# Reading a Nanobody Interface on TEM1, Variant by Variant

We began with the surface the binder covered: a patch built mostly from helices, crowded with glutamates, but also offering aromatic rings, small serines and an arginine. It belongs to the AP2/ERF and B3 domain-containing transcription repressor TEM1, a plant protein. Every structure and outcome here was computed, not measured, and the predicted effects on binding may be wrong.

Target, TEM1: SSSVVLDSENGVETESRKLPSSKYKGVVPQPNGRWGAQIYEKHQRVWLGTFNEEEEAASSYDIAVRRFRGRDAVTNFKSQVDGNDAESAFLDAHSKAEIVDMLRKHTYADEFEQSRRKFVNG

Starting nanobody: QVQLVESGGGLVQPGGSLRLSCVDSRSISSLRTHNWYRQAPGKERELVAALLYYGSADYADSVKGRFTISRDNAKNTVYLQMRDLKPEDTAVYYCNLSYGDSPRPTPWGQGTQVTVSS

Residues are counted straight along each chain, not by an antibody scheme. In the starting design, CDR1 set Leu31 against the target's Ser59, Ser60 and Ile63. CDR2 placed Tyr53 on the target's Tyr108, with a hydrogen bond to Glu87, and Tyr54 on Phe112 and Arg116. CDR3 held Tyr99 among Glu53, Glu55, Glu56 and Phe77. Each variant was built on the incumbent, the best design so far, beginning with this one.

## Tyrosine 54 to aspartate, glycine 55 to glutamate, glycine 100 to proline

In the binder's CDR2, Tyr54 packed against the target's Phe112 and Arg116, while Gly55 only grazed Glu113 and Arg116. Gly100, in CDR3, brushed Phe77 and Gln80. With all three replaced, the variant was predicted to impair binding severely, and the starting design remained the incumbent. The model settled on no trustworthy pose, so new contacts could not be read. One likely factor: aspartate has no aromatic ring to lay on Phe112.

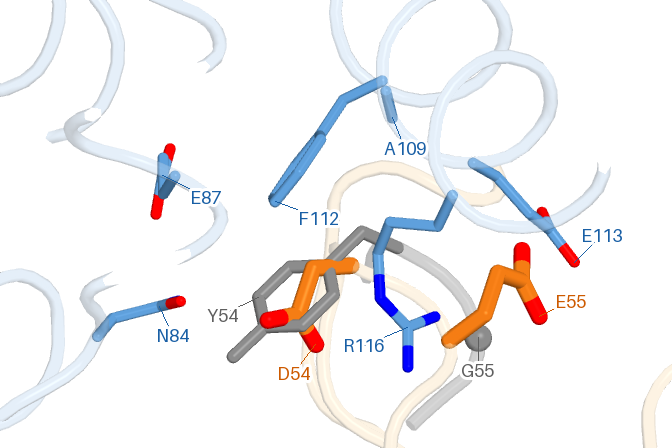
Tyrosine 54 to aspartate and glycine 55 to glutamate near the target's Phe112, Glu113 and Arg116, with old side chains gray, new ones orange and target residues blue. In every panel, a dashed line is a polar contact in that particular model; the text follows the consensus of the predictions, so the two can differ.

## Leucine 31 to valine, glycine 55 to alanine, arginine 104 to lysine

Leu31 of CDR1 sat on the target's Ser59, Ser60 and Ile63. Gly55 touched Glu113 and Arg116 lightly, as did Arg104 of CDR3 with Glu55. The predicted effect of this trio was strongly negative, and the incumbent held. Again the modelled complex was too uncertain to interpret. Valine is smaller than leucine, so it may have covered Ile63 less well.

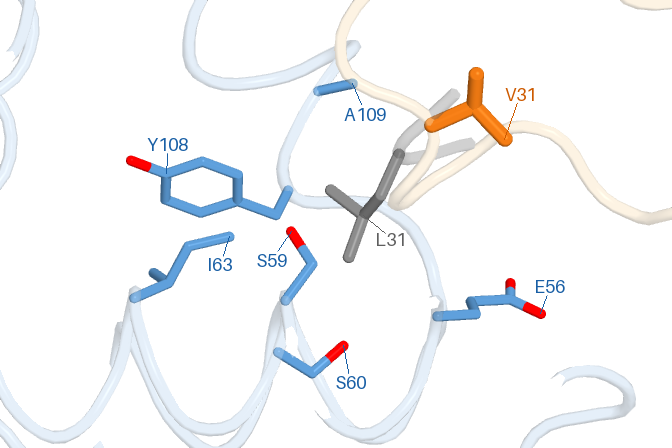
Leucine 31 to valine, near the target's Ser59, Ser60 and Ile63.

## Aspartate 58 to glutamate, tyrosine 99 to phenylalanine, aspartate 101 to asparagine

Asp58, in CDR2, had no steady partner on the target. In CDR3, Tyr99 hydrogen-bonded to Glu53 and packed on Glu55, Glu56 and Phe77, while Asp101 skimmed Phe77, Lys78 and Ser79. This variant outperformed the incumbent in silico, and all three substitutions were carried forward.

Phe99 now packed on the target's Glu53, Glu55 and Glu56, and its backbone hydrogen-bonded to Ser59. Asn101 packed on Ser79, Ser102 on Glu55 and Pro103 on Phe77; Glu58 still touched nothing steadily. A salt bridge from the binder's Arg32 to Glu53 disappeared. The fuller CDR3 packing probably outweighed that loss, though the edits cannot be separated.

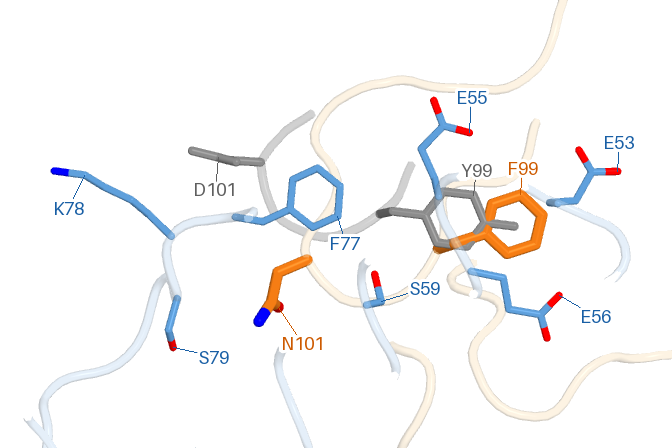
Tyrosine 99 to phenylalanine and aspartate 101 to asparagine, beside the target's Glu53, Glu55, Glu56, Ser59 and Ser79.

## Arginine 26 to lysine, serine 30 to methionine, leucine 31 to lysine

This one stayed within CDR1. Arg26 formed a salt bridge with the target's Glu53, Ser30 skirted Glu56 and the stretch from His106 to Ala109, and Leu31 kept its place on Ser59, Ser60 and Ile63. The variant was expected to hurt binding badly, so the incumbent was kept. No reliable arrangement emerged. Lys31 would have brought a charge to a spot where leucine met the greasy Ile63, a plausible penalty.

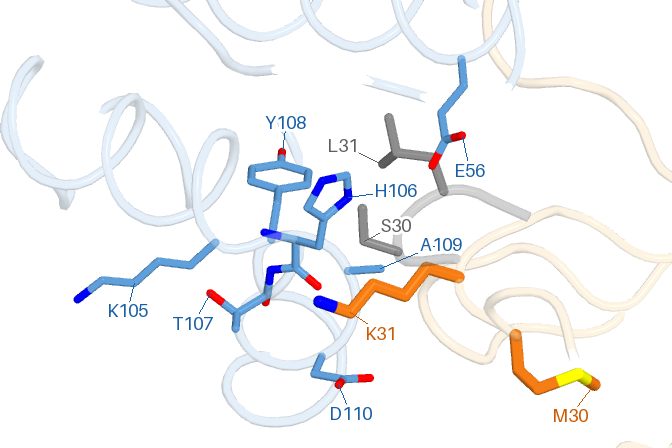
Leucine 31 to lysine and serine 30 to methionine, near the target's Glu56, His106, Tyr108 and Ala109.

## Arginine 26 to glutamate, serine 29 to alanine, tyrosine 54 to serine

Arg26 paired with the target's Glu53, and Ser29, also in CDR1, hydrogen-bonded to Glu56. Tyr54 packed on Phe112 and Arg116, with its backbone hydrogen-bonded to Arg116. The variant underperformed by a wide margin in silico, leaving the incumbent in place. Its pose was unresolved. Glu26 would have turned an attraction to Glu53 into a repulsion, which may have contributed.

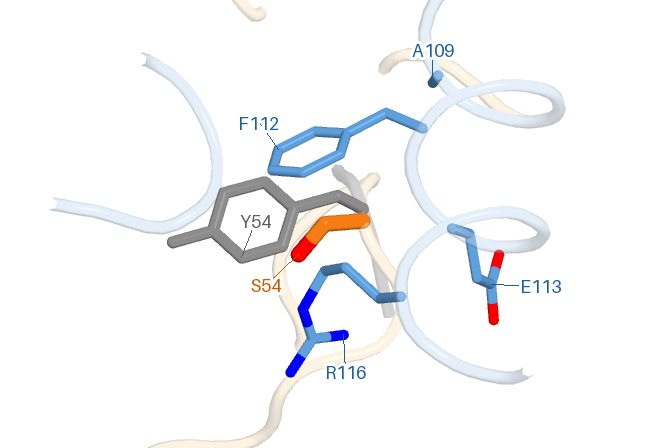
Tyrosine 54 to serine, near the target's Phe112, Glu113 and Arg116.

## Tyrosine 54 to histidine, glycine 55 to aspartate, phenylalanine 99 to tryptophan

Tyr54 still covered the target's Phe112 and Arg116, Gly55 grazed Glu113 and Arg116, and Phe99 lay against Glu53, Glu55 and Glu56. Together, these changes were predicted to impair binding greatly; nothing was carried forward. The model offered no dependable view of the new side chains. Histidine keeps a ring, but a smaller and more polar one, perhaps a poorer match for Phe112.

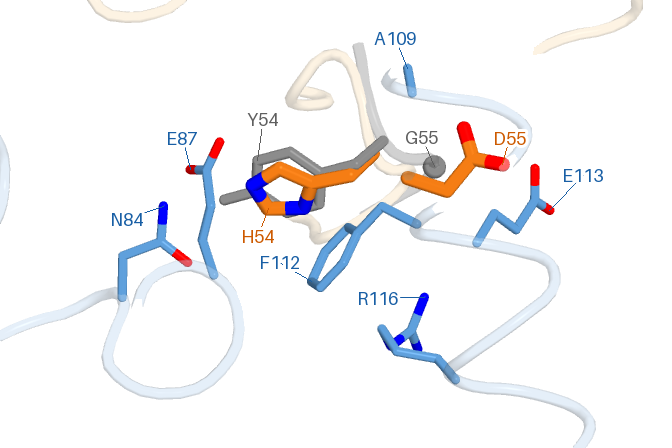
Tyrosine 54 to histidine and glycine 55 to aspartate, near the target's Phe112, Glu113 and Arg116.

## Serine 30 to isoleucine, tyrosine 54 to aspartate, serine 102 to tyrosine

Ser30 made light contact with the target's Glu56 and His106 to Ala109. Tyr54 held Phe112 and Arg116, and Ser102 of CDR3 packed on Glu55 and Phe77. The predicted effect was negative, and large, so the incumbent survived. With no settled pose, contacts could not explain the result. The loss of the tyrosine ring at 54 is one reasonable suspect.

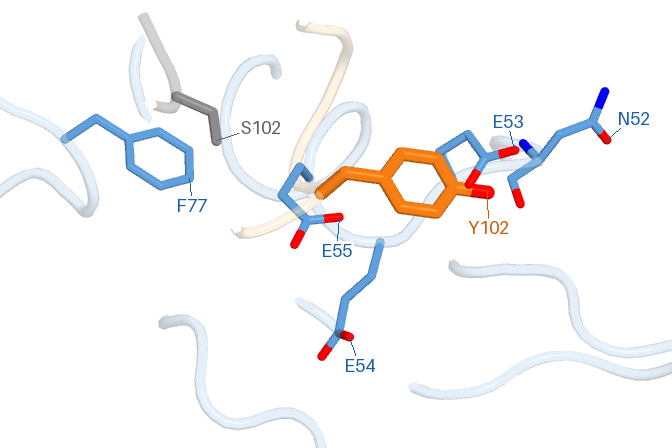
Serine 102 to tyrosine, near the target's Glu53, Glu55 and Phe77.

## Tyrosine 54 to arginine, serine 102 to phenylalanine

Only two positions changed: Tyr54, on the target's Phe112 and Arg116, and Ser102, on Glu55 and Phe77. This pair was expected to hurt binding heavily, and the incumbent was retained. The prediction gave no convincing placement. Arg54 would have carried a positive charge toward the target's own Arg116, so repulsion may have played a part.

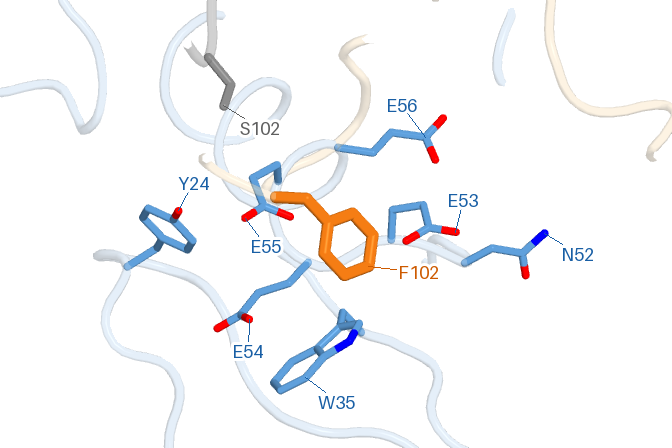
Serine 102 to phenylalanine, near the target's Tyr24, Glu53, Glu55 and Glu56.

## Arginine 26 to asparagine, arginine 104 to lysine

Arg26 was salt-bridged to the target's Glu53. Arg104 held a salt bridge with Glu55 but also lay near Lys23, a like charge. The variant was predicted to improve binding, and both substitutions joined the incumbent.

Asn26 touched nothing steadily, so the old salt bridge was evidently not essential in the model. Lys104 kept its salt bridge to Glu55 and packed on it as well, and the binder's Asn101 gained packing on Lys78. The likeliest reason is that lysine preserved the positive charge facing Glu55 without the clash of like charges at Lys23.

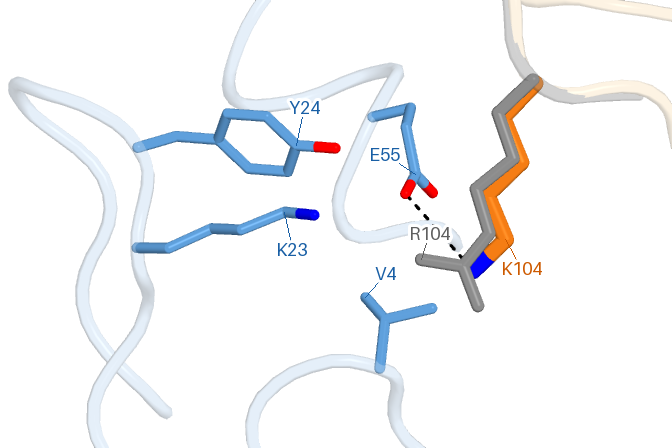
Arginine 104 to lysine, near the target's Lys23, Tyr24 and Glu55.

## Isoleucine 28 to serine, serine 29 to tyrosine, glycine 55 to glutamate

In CDR1, Ile28 had no steady contact, and Ser29 barely reached the target's Glu56 and His106. Gly55, in CDR2, grazed Glu113 and Arg116. In silico, this variant outperformed the incumbent and replaced it, with all three substitutions kept.

Tyr29 packed on Asn52, Glu53 and Glu56, Ser28 made faint contacts, and Ser30 gained a backbone hydrogen bond to Glu56. Glu55 packed on the target's Glu113 despite their matching charges. Minor packing by Tyr54 on Gly83 and Asn101 on Lys78 was lost. The larger aromatic surface at 29 probably helped; the contacts do not show whether Glu55 did.

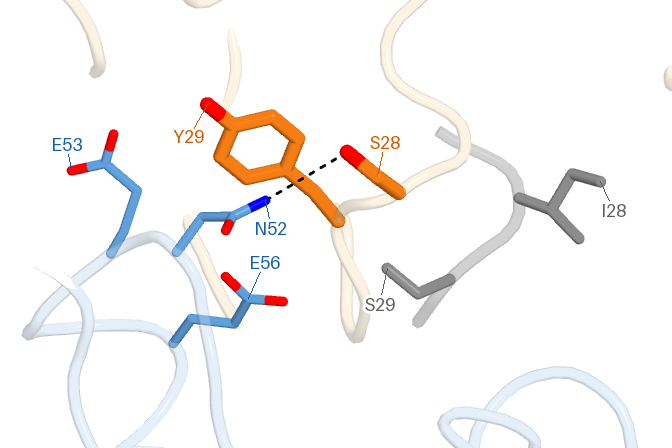
Serine 29 to tyrosine and isoleucine 28 to serine, near the target's Asn52, Glu53 and Glu56.

## Leucine 31 to methionine, leucine 52 to proline, tyrosine 53 to phenylalanine

Leu31 packed on the target's Ser59, Ser60 and Ile63. Leu52, in CDR2, just reached Gln80, and Tyr53 packed on Tyr108 while hydrogen-bonding to Glu87. The variant was predicted to impair binding severely, and the incumbent stood. Its pose could not be trusted. Phenylalanine lacks tyrosine's hydroxyl, so the link to Glu87 was probably lost.

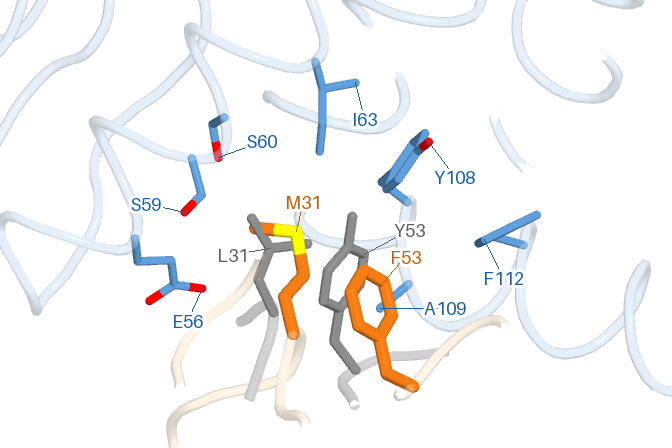
Leucine 31 to methionine and tyrosine 53 to phenylalanine, near the target's Ser59, Ile63 and Tyr108.

## Serine 30 to histidine, tyrosine 53 to histidine, asparagine 101 to valine

Ser30 now hydrogen-bonded to the target's Glu56 through both backbone and side chain, and packed on His106. Tyr53 served Glu87 and Tyr108, and Asn101 packed on Ser79. The combined effect was predicted to be strongly negative; the incumbent was unchanged. No clear interface came out of the model. His53, smaller than tyrosine, may have filled the space by Tyr108 less well.

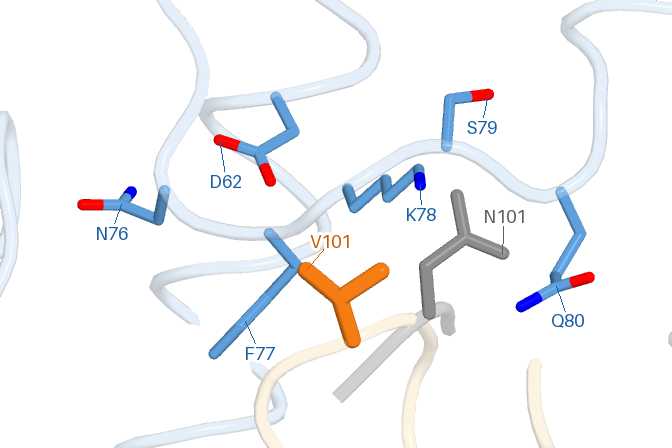
Asparagine 101 to valine, near the target's Phe77, Lys78, Ser79 and Gln80.

## Serine 30 to tyrosine, tyrosine 54 to glutamate, glutamate 55 to glutamine

Ser30 bonded to the target's Glu56, Tyr54 covered Phe112 and Arg116, and Glu55 packed on Glu113. The variant underperformed badly in silico, and the incumbent stayed.

This time a pose could be read, and it had shifted. Tyr30 packed on Phe51 and His106, and Gln55 hydrogen-bonded to Asp110 while still packing on Glu113. The binder's Tyr53 gained Phe112, and Ser56 gained Glu113 and Arg116. But Glu54 had no steady contact, and Tyr29 lost all its packing. Those losses probably outweighed the gains.

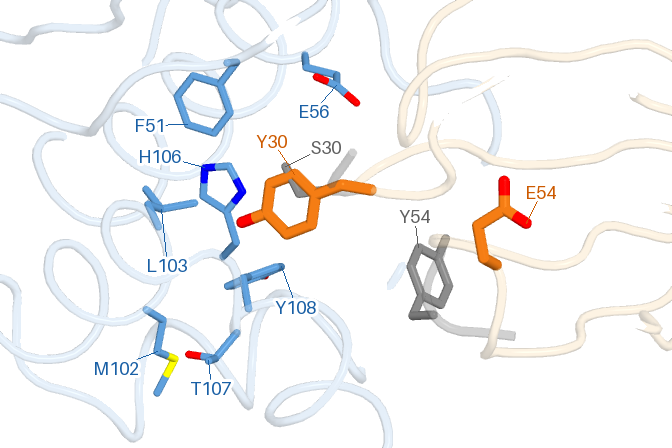
Serine 30 to tyrosine and tyrosine 54 to glutamate, near the target's Phe51, Glu56, His106 and Tyr108.

## Tyrosine 29 to tryptophan, tyrosine 53 to serine, glutamate 55 to threonine

Tyr29 packed on the target's Asn52, Glu53 and Glu56, Tyr53 on Tyr108 with its bond to Glu87, and Glu55 on Glu113. This variant was expected to hurt binding a great deal, so the incumbent continued. The model reached no firm pose. Serine at 53 is small and has no ring, which likely left Tyr108 poorly covered.

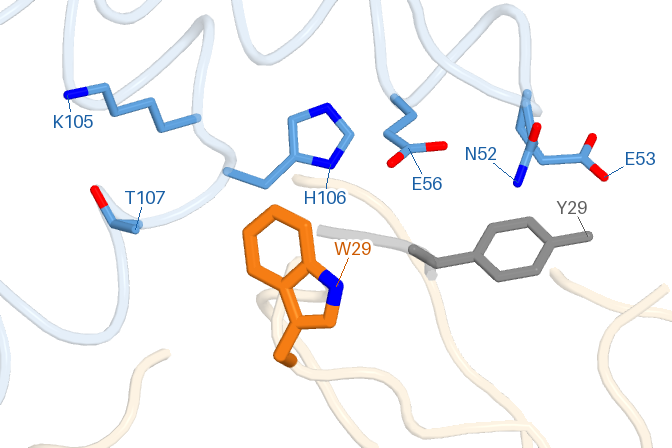
Tyrosine 29 to tryptophan, near the target's Asn52, Glu53, Glu56 and His106.

## Serine 28 to isoleucine, tyrosine 29 to serine, tyrosine 53 to phenylalanine

Ser28 made faint contacts with the target's Asn52, Glu56 and His106. Tyr29 packed on Asn52, Glu53 and Glu56, and Tyr53 joined Tyr108 and Glu87. The variant was predicted to impair binding by a large margin; the incumbent held.

Ile28 and Ser29 were left with only slight touches. Phe53 still packed on Tyr108, and on Ala109, but lost Glu87. Ser30's hydrogen bonds to Glu56 also went, as did Lys104's packing on Glu55. The small serine at 29 probably cost much of the CDR1 contact.

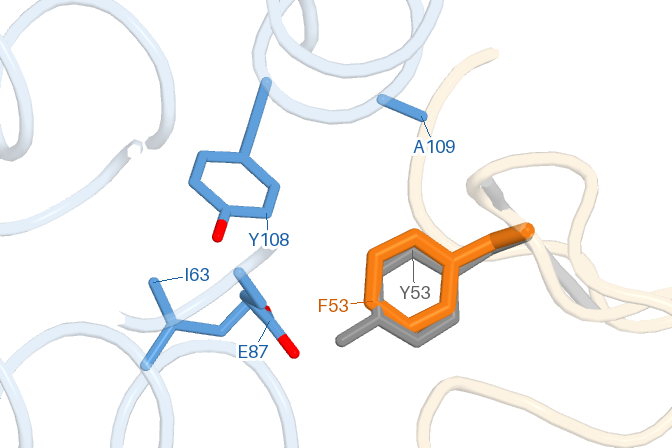
Tyrosine 53 to phenylalanine, near the target's Ile63, Glu87, Tyr108 and Ala109.

## Glutamate 55 to histidine, serine 102 to aspartate, lysine 104 to arginine

Glu55 packed on the target's Glu113, Ser102 on Glu55 and Phe77, and Lys104 was salt-bridged to the target's Glu55. The predicted effect was heavily negative, and no substitution was kept.

His55 gained a hydrogen bond to Glu113, and the binder's Val2 picked up Glu53. However, Asp102 sat near the like-charged Glu55, while Arg104 swapped its salt bridge for a hydrogen bond to Tyr24 and sat near Lys23. Ser30's backbone bond and Pro103's packing on Phe77 vanished. Unfavorable charge around Glu55 is the likeliest culprit.

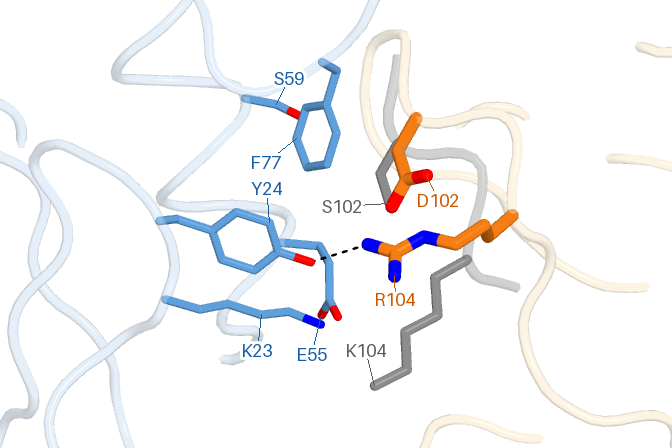
Serine 102 to aspartate and lysine 104 to arginine, near the target's Lys23, Tyr24, Glu55 and Phe77.

## Leucine 52 to glutamine, glutamate 55 to leucine, asparagine 101 to serine

Leu52 brushed the target's Gln80, Glu55 packed on Glu113, and Asn101 packed on Ser79. In silico the variant fell far short of the incumbent, which remained. Its binding arrangement was unclear. Leu55 would have set a greasy side chain beside the charged Glu113, possibly a poor match.

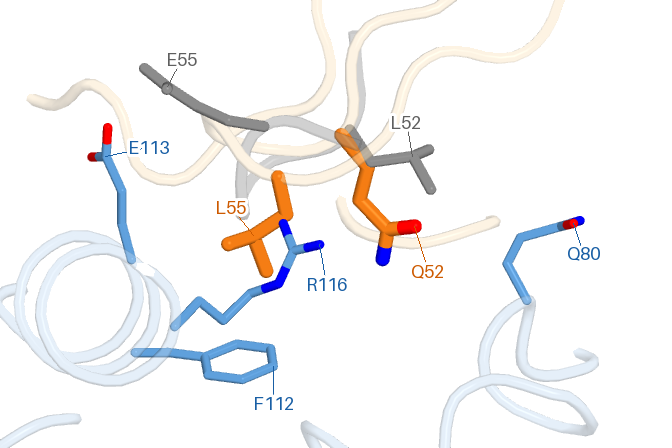
Glutamate 55 to leucine and leucine 52 to glutamine, near the target's Gln80, Glu113 and Arg116.

## Tyrosine 29 to phenylalanine, tyrosine 54 to glycine, asparagine 101 to serine

Tyr29 lay on the target's Asn52, Glu53 and Glu56, Tyr54 on Phe112 and Arg116, and Asn101 on Ser79. The variant was expected to hurt binding severely, and the incumbent was kept. Once more, no pose was dependable. Glycine has no side chain, so the packing on Phe112 was probably lost.

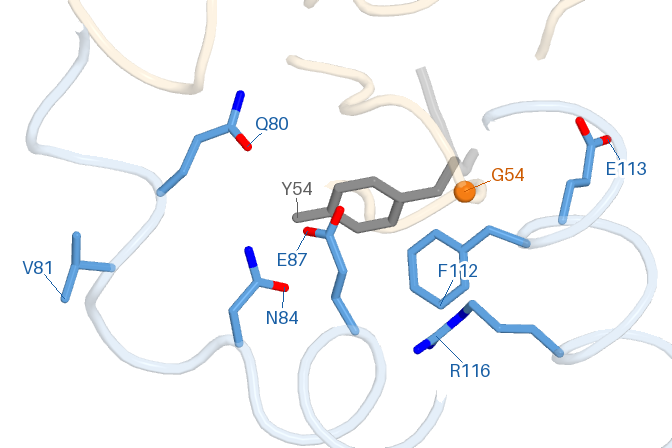
Tyrosine 54 to glycine, near the target's Glu87, Phe112, Glu113 and Arg116.

## The design that remained

The best design overall was therefore the incumbent set by isoleucine 28 to serine, serine 29 to tyrosine and glycine 55 to glutamate, on top of the five substitutions carried earlier. It was predicted to bind far better than the starting design, in a pose the model held with confidence.

Final nanobody: QVQLVESGGGLVQPGGSLRLSCVDSNSSYSLRTHNWYRQAPGKERELVAALLYYESAEYADSVKGRFTISRDNAKNTVYLQMRDLKPEDTAVYYCNLSFGNSPKPTPWGQGTQVTVSS

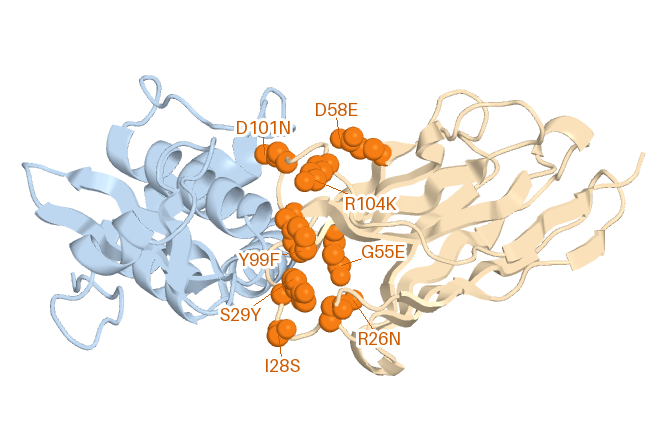
The whole final complex, target pale blue and binder pale orange, with side chains that differ from the start as orange spheres.

## What this surface asks of a binder

The predictions favored aromatic side chains at several positions. Tyr54 lay on the target's Phe112 and Arg116, and every variant that replaced it, whether with a charged, small or polar residue, was predicted to do far worse. Tyr53, serving Tyr108 and Glu87, followed the same pattern, even with phenylalanine. Tyr29 arrived with an improvement, and phenylalanine, tryptophan and serine there all came with losses. At 99, phenylalanine was favored over tyrosine in company, and tryptophan was not supported.

Leu31 suited the spot by Ser59, Ser60 and Ile63; valine, methionine and lysine all appeared in losing variants. Serine was the safer choice at 30 and 102, as was asparagine at 101. Position 104 favored a positive charge toward the target's Glu55, with lysine in the best design. Position 26 could give up its salt bridge. Glutamate at 55 is less certain: it appeared in both a losing and a winning variant, and its neighbor Glu113 shares its charge.

What to avoid, on these predictions, is losing the ring at 53 or 54, or adding negative charge near the target's Glu53 and Glu55. Since substitutions always came in groups, each of these lessons is a lean, not a proof.